Researcher: The target is a YybH family protein with this sequence: MKKLFTLVFLLGMASTLKAQQLPARDSLLLHGMIADWNRAWEVKDHALAARWYSRDAHFTNAFGDKRLGQAQIEALLQEVFALPFVMAGKSETTEHRYQVLSSTQVIVHTAVTRKGQQLPDGSVLPDRRTTHLRVFQKEKEGWRIKAHLISDARDKQTAKH

The starting design is a 63-residue minibinder: MKKKVKDLTRKEVKALMLKLFPQISKSRIESIIKNNSLKTSRMHLLGFAFQYGISPFKIGELL

This is the structural model for those sequences.
């Protein structure tokens, strides 16, 4: 009786310790797709910024603006890239966290800090901290971004006199 | 119809700034409107929207 319970317990623990791993090649591809987004922001290339979205991707920006499909996402990014007070400064990705759901579905969380954004009068805004959640789906032609949400972690600004 | 920022008049830009940004003094808003072209004043409206968490792409709808 006790030996049988011990064996079942050990087998159950072994089963729960199994973890999915993303192949190194796929990890590099997903990292490269995120790097293309970051480079697109540095050079204001809206086509590059939208390159890896699936045709039916869902995008939500930090203000709750929603776009459906790669073409609408690209059009929004083109408008964003025309805003010099947003595009000022530099971004740094400070964290990548992968959550492997299956061999064909991966969630990637990234933390991004952008420093040196400005109002139109040139006054510098506080550091903007965002978290990006991207859902990657392996499609017939390769990995694509199926969903992308940006959460803005900035402190609320209050009026000061 | 939803009004886009590029179609706002100077009076409408001022009205939105006063309505949506009580944290910005009335004298600063009036100075911006007085001392800038309409195009530049619209850009200031977008900048305040961005700073205070209102979508720059929907702010004209709040008129």
């Amino acid at each position: 009786m006790k030996k049988l319970f011990t064996l079942v317990f050990l087998l159950g623990m072994a089963s729960t310790l199994k973890a999915q791993q993303l192949p190194a090649r796929d990890s590099l591809l997903l990292h490269g797709m995120i790097a293309d987004w970051n480079r697109a922001w540095e050079v204001k290339d809206h086509a590059l910024a939208a390159r890896w979205y699936s045709r039916d991707a869902h995008f939500t920006n930090a203000f709750g603006d929603k776009r459906l499909g790669q073409a609408q996402i690209e059009a929004l990014l083109q408008e964003v890239f025309a805003l010099p007070f947003v595009m000022a400064g530099k971004s740094e990705t400070t964290e990548h966290r992968y959550q492997v759901l299956s061999s064909t579905q991966v969630i990637v969380h990234t933390a991004v800090t952008r420093k040196g954004q400005q109002l139109p009068d040139g006054s510098v805004l506080p550091d903007r901290r965002t978290t990006h959640l991207r859902v990657f789906q392996k499609e017939k032609e390769g990995w694509r971004i199926k969903a992308h949400l940006i959460s803005d972690a900035r402190d609320k600004q209050t009026a000061k006199h | 119809m939803k009004k886009k920022v590029k179609d706002l008049t100077r009076k409408e830009v001022k009205a939105l700034m006063l309505k949506l940004f009580p944290q910005i003094s009335k004298s600063r808003i009036e100075s911006i409107i007085k001392n800038n072209s309409l195009k530049t004043s619209r850009m200031h409206l977008l900048g305040f929207a961005f700073q205070y968490g209102i979508s720059p792409f929907k702010i004209g709808e709040l008129l």

Where do they meet?

Modeller: The binder's third helix lies against target Phe85, Leu119, Pro120 and Leu125, with binder Phe50 in a pocket that includes target Phe63, Gln117 and Arg128. The following loop reaches target Asp65 and a patch around Leu76, while binder Arg28 pairs with target Asp121. Residues named here below 60 are the binder's; the rest are the target's. All structures and binding effects are computed, and would need confirming by experiment.

Researcher: What does Gln23→Lys + His44→Arg + Phe57→Tyr do?

Modeller: Gln23 has no lasting contact, His44 touches target Pro120, and Phe57 covers target Leu76, Glu79, Val80 and Leu83. This candidate is expected to be a weaker binder than the starting design, our reference until something beats it. No reliable bound structure emerges, so the cause is unclear.

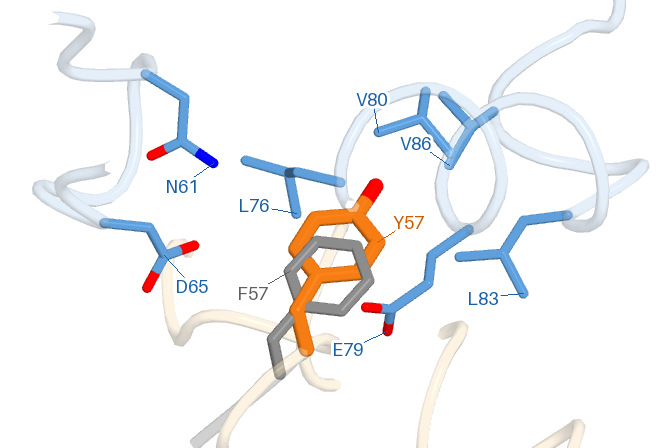
Phe57→Tyr near target Leu76 and Val80, with the old side chain gray, the new orange and target residues blue. The close-ups each come from a single predicted structure, whose polar contacts are dashed; some don't hold up in repeat predictions, and the text doesn't count them.

Researcher: And His44→Gln + Phe50→Val + Lys58→Leu?

Modeller: His44 meets target Pro120, Phe50 fills the pocket, and Lys58 forms a salt bridge with target Asp65. The combination is predicted to be deleterious. Its placement is uncertain, but valine may underfill the pocket, and leucine cannot form a salt bridge.

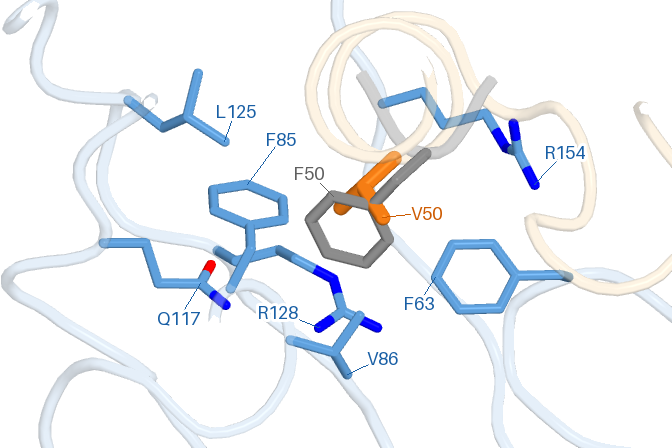
Phe50→Val among target Phe63, Phe85, Gln117 and Arg128.

Researcher: How about Gln23→Phe + Gly47→Ser + Pro56→Glu?

Modeller: Gln23 lacks a regular partner, Gly47 grazes target Phe85, Leu119 and Pro120, and Pro56 rests on target Phe63. There is a large predicted loss, with no dependable pose. Removing proline's rigid ring might loosen the loop.

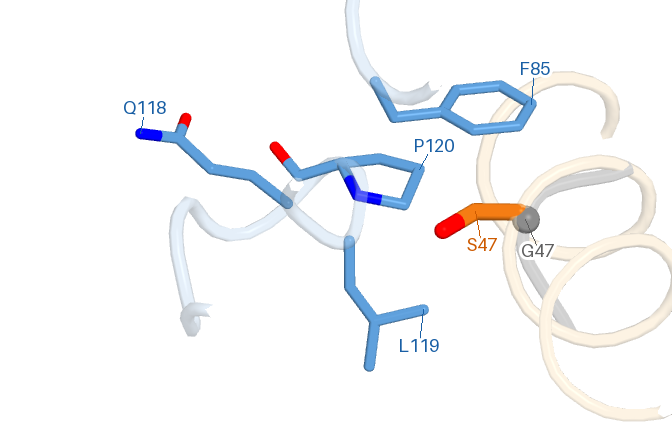
Gly47→Ser, overlaid on the reference pose, near target Phe85, Leu119 and Pro120.

Researcher: What happens with Phe48→Met + Ser55→Ala?

Modeller: Phe48 contacts target Leu119; Ser55 touches target Phe63 and hydrogen-bonds to Asp65. The pair is predicted to be strongly deleterious. The new contacts are unresolved, though losing serine's hydroxyl could contribute.

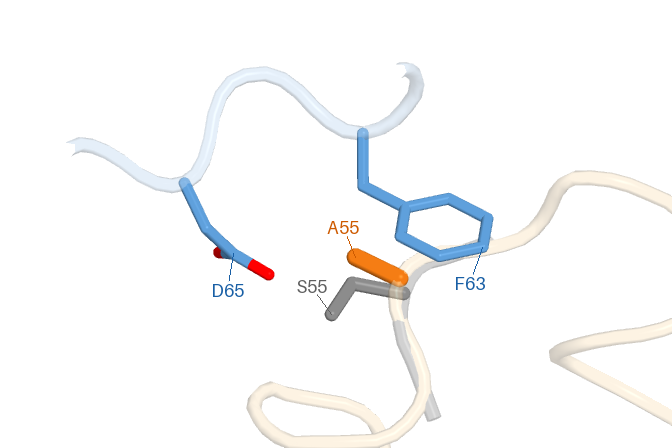
Ser55→Ala beside target Phe63 and Asp65.

Researcher: And Phe50→Tyr + Lys58→Arg?

Modeller: Phe50 sits among target Phe63, Phe85, Val86, Gln117, Leu125 and Arg128, and Lys58 pairs with Asp65. This candidate is expected to be a stronger binder and becomes the reference. Tyr50 loses the Leu125 contact but adds hydrogen bonds to Gln117 and Arg128. Arg58 keeps the salt bridge and hydrogen-bonds to Phe63's backbone, while Met43 gains target Pro84. Both mutations add polar bonds while preserving a ring or charge, so either could be responsible.

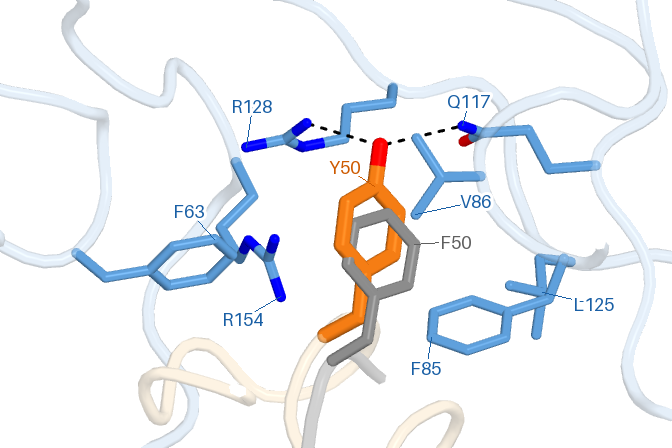
Phe50→Tyr among target Phe63, Gln117 and Arg128.

Researcher: What about Gly47→Trp + Phe57→Tyr?

Modeller: Gly47 skims target Phe85 and Leu119, and Phe57 covers the Leu76 patch. The predicted loss is large. Trp47 reaches target Phe85, Leu119, Pro120 and Leu125, and Tyr57 adds Phe63, but binder Phe48 and Gln51 lose Leu119 and Leu125 respectively. The bulky tryptophan may displace its neighbours.

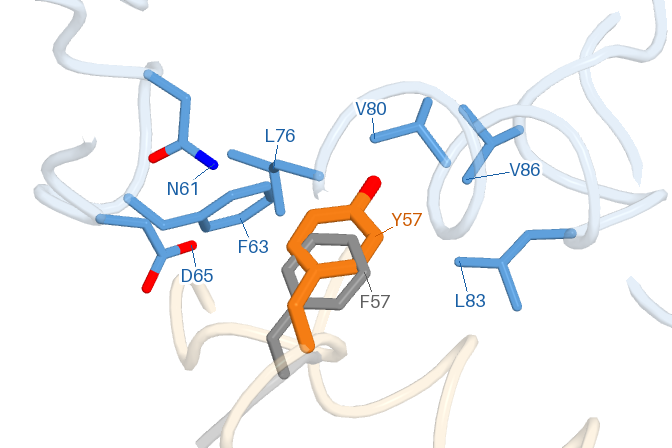
Phe57→Tyr near target Phe63, Leu76 and Leu83.

Researcher: How does Pro22→Glu + Gly47→Ala + Phe57→Met fare?

Modeller: Pro22 brushes target Lys160, Gly47 skims Phe85 and Leu119, and Phe57 occupies its patch. A weaker binder is expected. Glu22 finds no stable partner, Ala47 settles against Phe85, and Met57 misses target Leu83, suggesting that methionine covers the patch less well than a ring.

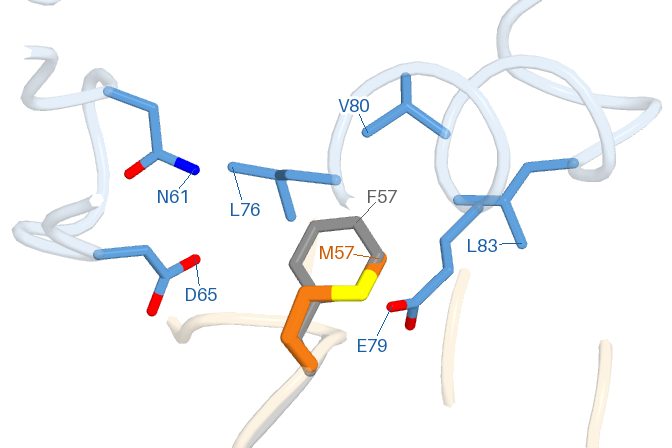
Phe57→Met near target Leu76, Val80 and Leu83.

Researcher: And His44→Val + Ser55→Leu?

Modeller: In this reference His44 touches target Pro120 and Asp121, while Ser55 meets Phe63 and Asp65. The candidate is expected to be a much weaker binder. It cannot be placed reliably, but leucine, like alanine, lacks the hydroxyl that bonds to Asp65, a plausible cost.

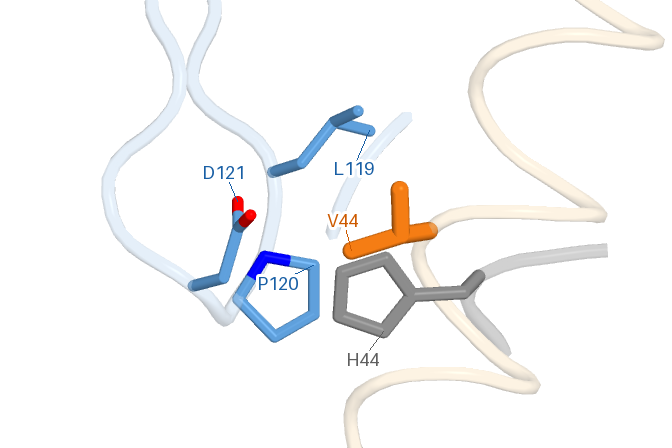
His44→Val beside target Leu119, Pro120 and Asp121.

Researcher: What does Leu46→Ile + Gly47→Ala + Pro56→Ser give?

Modeller: Leu46 leans on target Phe85, Gly47 grazes it, and Pro56 meets target Phe63. Together these mutations are predicted to be strongly deleterious, leaving the binding mode uncertain. Branching near the backbone makes isoleucine less suited to helices, and serine may slacken the loop.

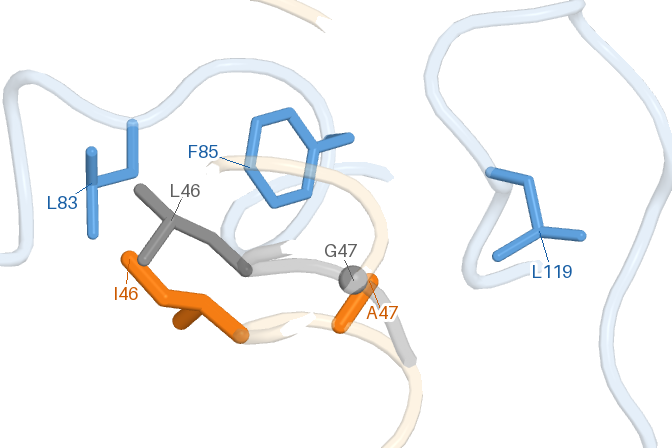
Gly47→Ala and Leu46→Ile near target Leu83, Phe85 and Leu119.

Researcher: And Met43→Trp + His44→Phe + Phe48→Val?

Modeller: Met43 spans target Pro84, Phe85 and Pro120, His44 meets Pro120 and Asp121, and Phe48 contacts Leu119. A large predicted loss follows. Phe44 adds Leu119, but Trp43 gives up Phe85 and Val48 scarcely reaches Leu119. That diminished nonpolar packing may outweigh the additions.

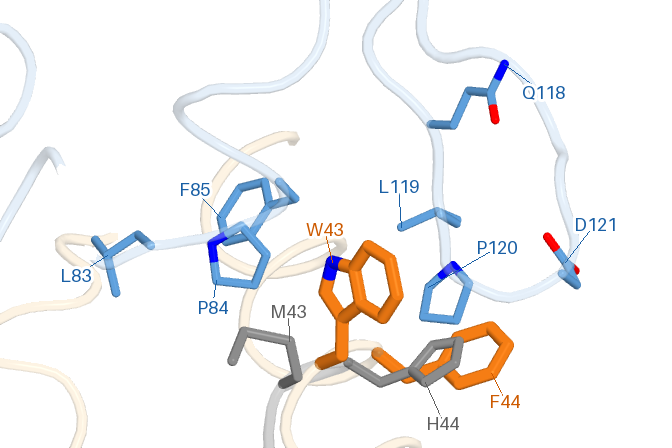
Met43→Trp and His44→Phe near target Pro84, Phe85 and Pro120.

Researcher: What about Leu46→Thr + Phe57→Glu + Arg58→Tyr?

Modeller: Leu46 touches target Phe85, Phe57 the Leu76 patch, and Arg58 both Asp65 and Phe63's backbone. Much weaker binding is expected, and no trustworthy complex results. Glutamate would bring negative charge to a largely nonpolar patch containing target Glu79, and tyrosine forfeits the salt bridge.

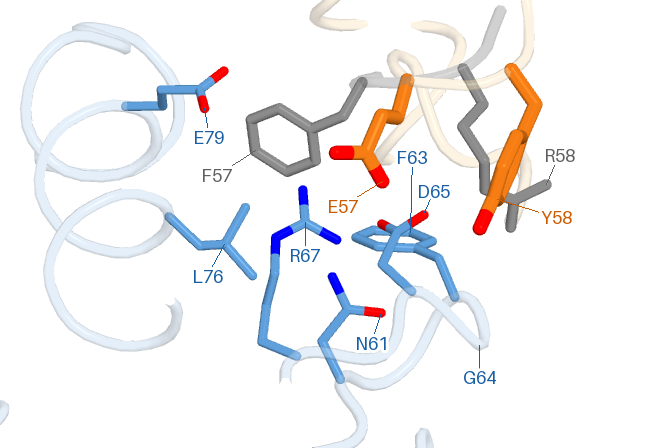
Phe57→Glu and Arg58→Tyr, overlaid on the reference pose, near target Asp65, Leu76 and Glu79.

Researcher: And Gly53→Gln + Phe57→Arg?

Modeller: Gly53 lightly contacts target Phe63 and Arg154; Phe57 covers its patch. This pair is predicted to be strongly deleterious. Without a clear pose, the reasons are tentative: the loop may need glycine's flexibility, or the patch may disfavor either charge.

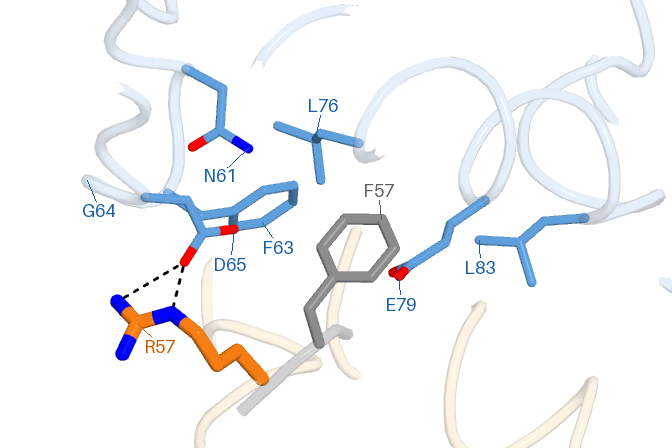
Phe57→Arg near target Leu76, Glu79 and Leu83.

Researcher: How about Pro22→Asp + His44→Asn?

Modeller: Pro22 brushes target Lys160, and His44 lies against Pro120 and Asp121. The result is a large predicted loss. The binder shifts, Asp22 has no lasting contact, and Asn44 only grazes histidine's partners. Losing either histidine's flat surface or proline's backbone constraint could explain it.

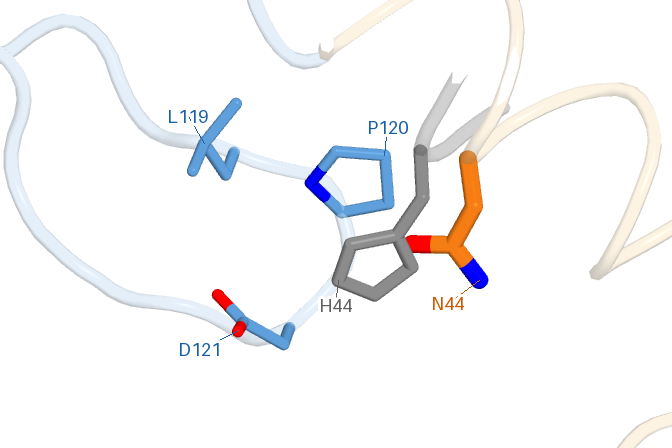
His44→Asn beside target Pro120 and Asp121.

Researcher: What happens with Leu46→Lys + Gly47→Ala + Gln51→Arg?

Modeller: Leu46 rests on target Phe85, Gly47 skims Phe85 and Leu119, and Gln51 touches Leu125, with a backbone hydrogen bond to Arg154. The set is predicted to be beneficial, making this the reference. Lys46 retains Phe85, Ala47 fits against Phe85 and Pro120, and Arg51 adds target Pro126, though it lies near the similarly charged Arg154. Extra packing may outweigh that repulsion. Ala47 also appears in losing candidates, so it cannot take the credit alone.

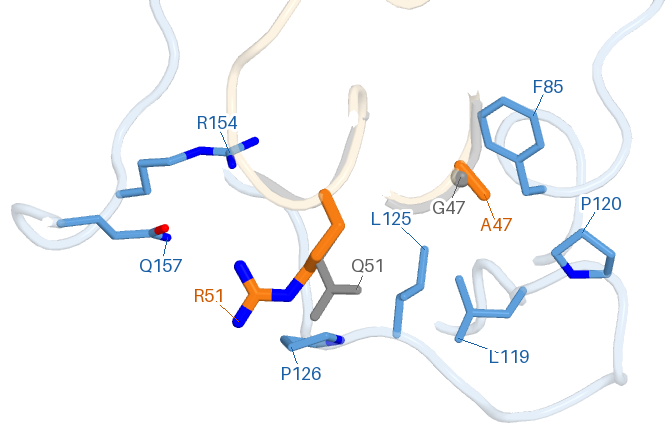
Gln51→Arg and Gly47→Ala near target Phe85, Pro120, Pro126 and Arg154.

Researcher: And Thr40→Glu + His44→Phe + Ile59→Val?

Modeller: Only His44 has a consistent partner, target Pro120. There is a predicted gain, and all three mutations join the reference. Phe44 contacts Pro120 and Asp121, while Glu40 and Val59 stay off the interface. Aromatic rings stack well against proline, a plausible explanation, although Phe44 is never tested alone and also occurs in the loss with Trp43 and Val48.

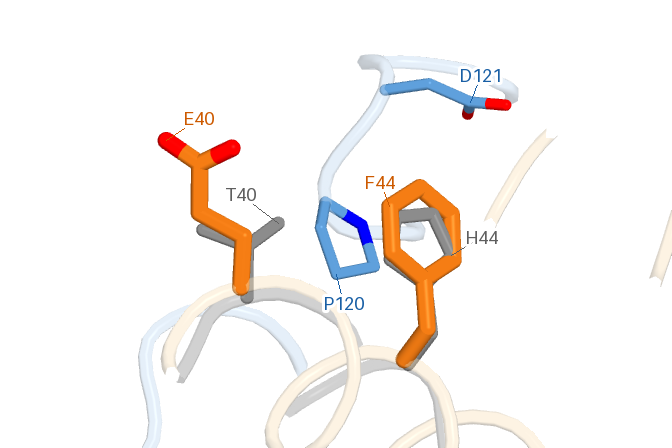
His44→Phe and Thr40→Glu with target Pro120 and Asp121.

Researcher: What does Phe44→Trp + Arg58→Lys do?

Modeller: Phe44 meets target Pro120 and Asp121; Arg58 bonds to Asp65 and Phe63's backbone. The pair is predicted to be about neutral, so the reference stands. Trp44 adds target Leu119, Lys58 keeps only the salt bridge, and binder Arg51 loses its backbone bond to Arg154. These changes may cancel.

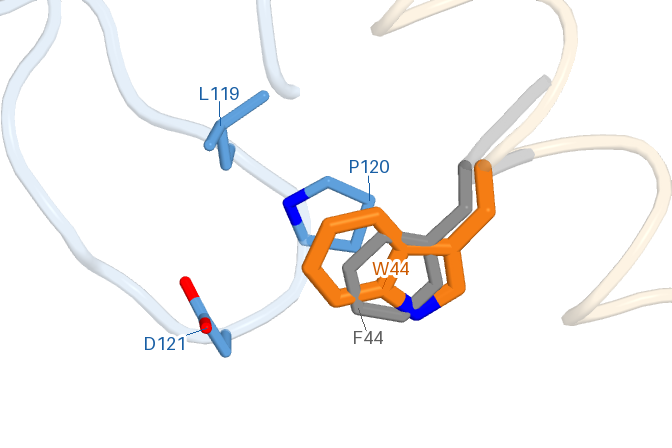
Phe44→Trp beside target Leu119, Pro120 and Asp121.

Researcher: And Tyr50→Phe + Ile54→Met + Phe57→Asn?

Modeller: Tyr50 hydrogen-bonds to target Gln117 and Arg128, Ile54 grazes Phe63, and Phe57 covers its patch. This candidate is expected to be a weaker binder. Phe50 loses both bonds while gaining a backbone bond to target Arg154, Met54 remains peripheral, and Asn57 hardly reaches Leu76 and Glu79. The missing hydroxyl and ring may both matter.

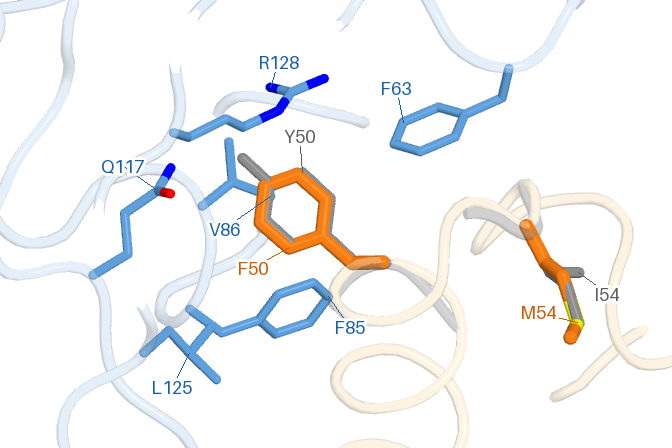
Tyr50→Phe and Ile54→Met near target Phe63, Gln117 and Arg128.

Researcher: How about Phe44→Asn + Phe57→Val?

Modeller: Phe44 lies on target Pro120 and Asp121, and Phe57 on Leu76, Glu79, Val80 and Leu83. The mutations bring a predicted loss. Asn44 retains only Pro120, and Val57 only Leu76 and Glu79, so both side chains seem too small.

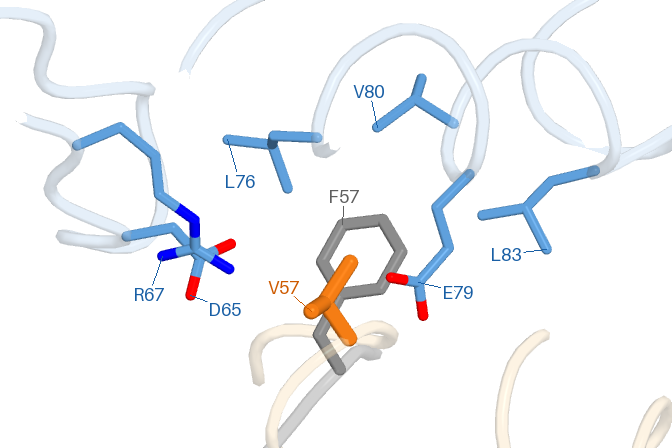
Phe57→Val near target Leu76, Glu79, Val80 and Leu83.

Researcher: And Met43→Phe + Ala47→Tyr + Arg58→Ile?

Modeller: Met43 and Ala47 both touch target Phe85 and Pro120, while Arg58 holds Asp65 and Phe63's backbone. The combination is predicted to be strongly deleterious. Its arrangement is unresolved, but tyrosine may crowd position 47, and isoleucine removes the charge pairing.

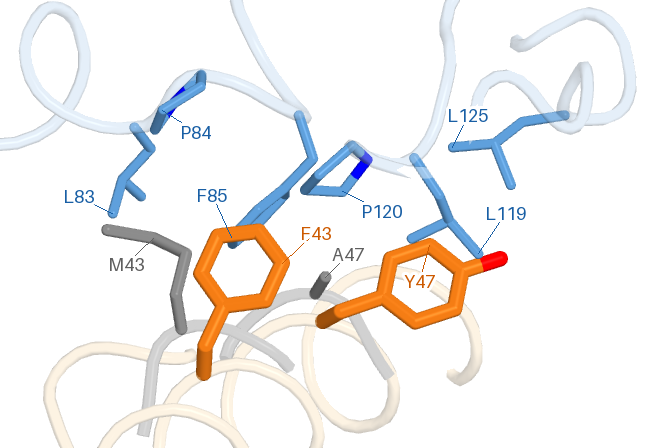
Met43→Phe and Ala47→Tyr near target Pro84, Phe85 and Pro120.

Researcher: Which design comes out best?

Modeller: The one carrying Thr40→Glu + His44→Phe + Leu46→Lys + Gly47→Ala + Phe50→Tyr + Gln51→Arg + Lys58→Arg + Ile59→Val. Its interface is confidently modelled, and it is expected to be a much stronger binder than the start. Its sequence is: MKKKVKDLTRKEVKALMLKLFPQISKSRIESIIKNNSLKESRMFLKAFAYRYGISPFRVGELL

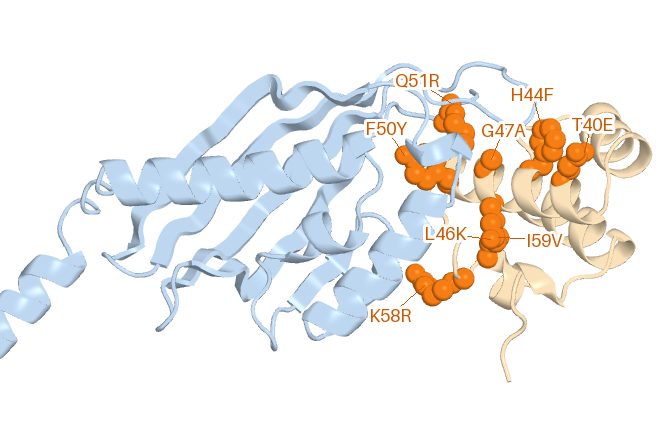
The final complex, with the target pale blue, the binder pale orange and mutated side chains as orange spheres.

Researcher: What does this target want from a binder?

Modeller: The mutations come in groups, so individual preferences are inferred. Along the binder's helix, the predictions favor tyrosine at 50, combining packing with hydrogen bonds to target Gln117 and Arg128, and an aromatic ring at 44 against target Pro120. They favor keeping Met43 and Phe48, with a small alanine at 47 and long side chains at 46 and 51 beside target Phe85 and Pro126. In the loop, they favor Ser55 and a positive residue at 58 for target Asp65, Pro56 against target Phe63, and phenylalanine at 57, where every replacement belongs to a losing candidate. They argue against bulk at 47, shrinking the rings at 44, 48 or 50, placing charge at 57, and removing either partner of target Asp65.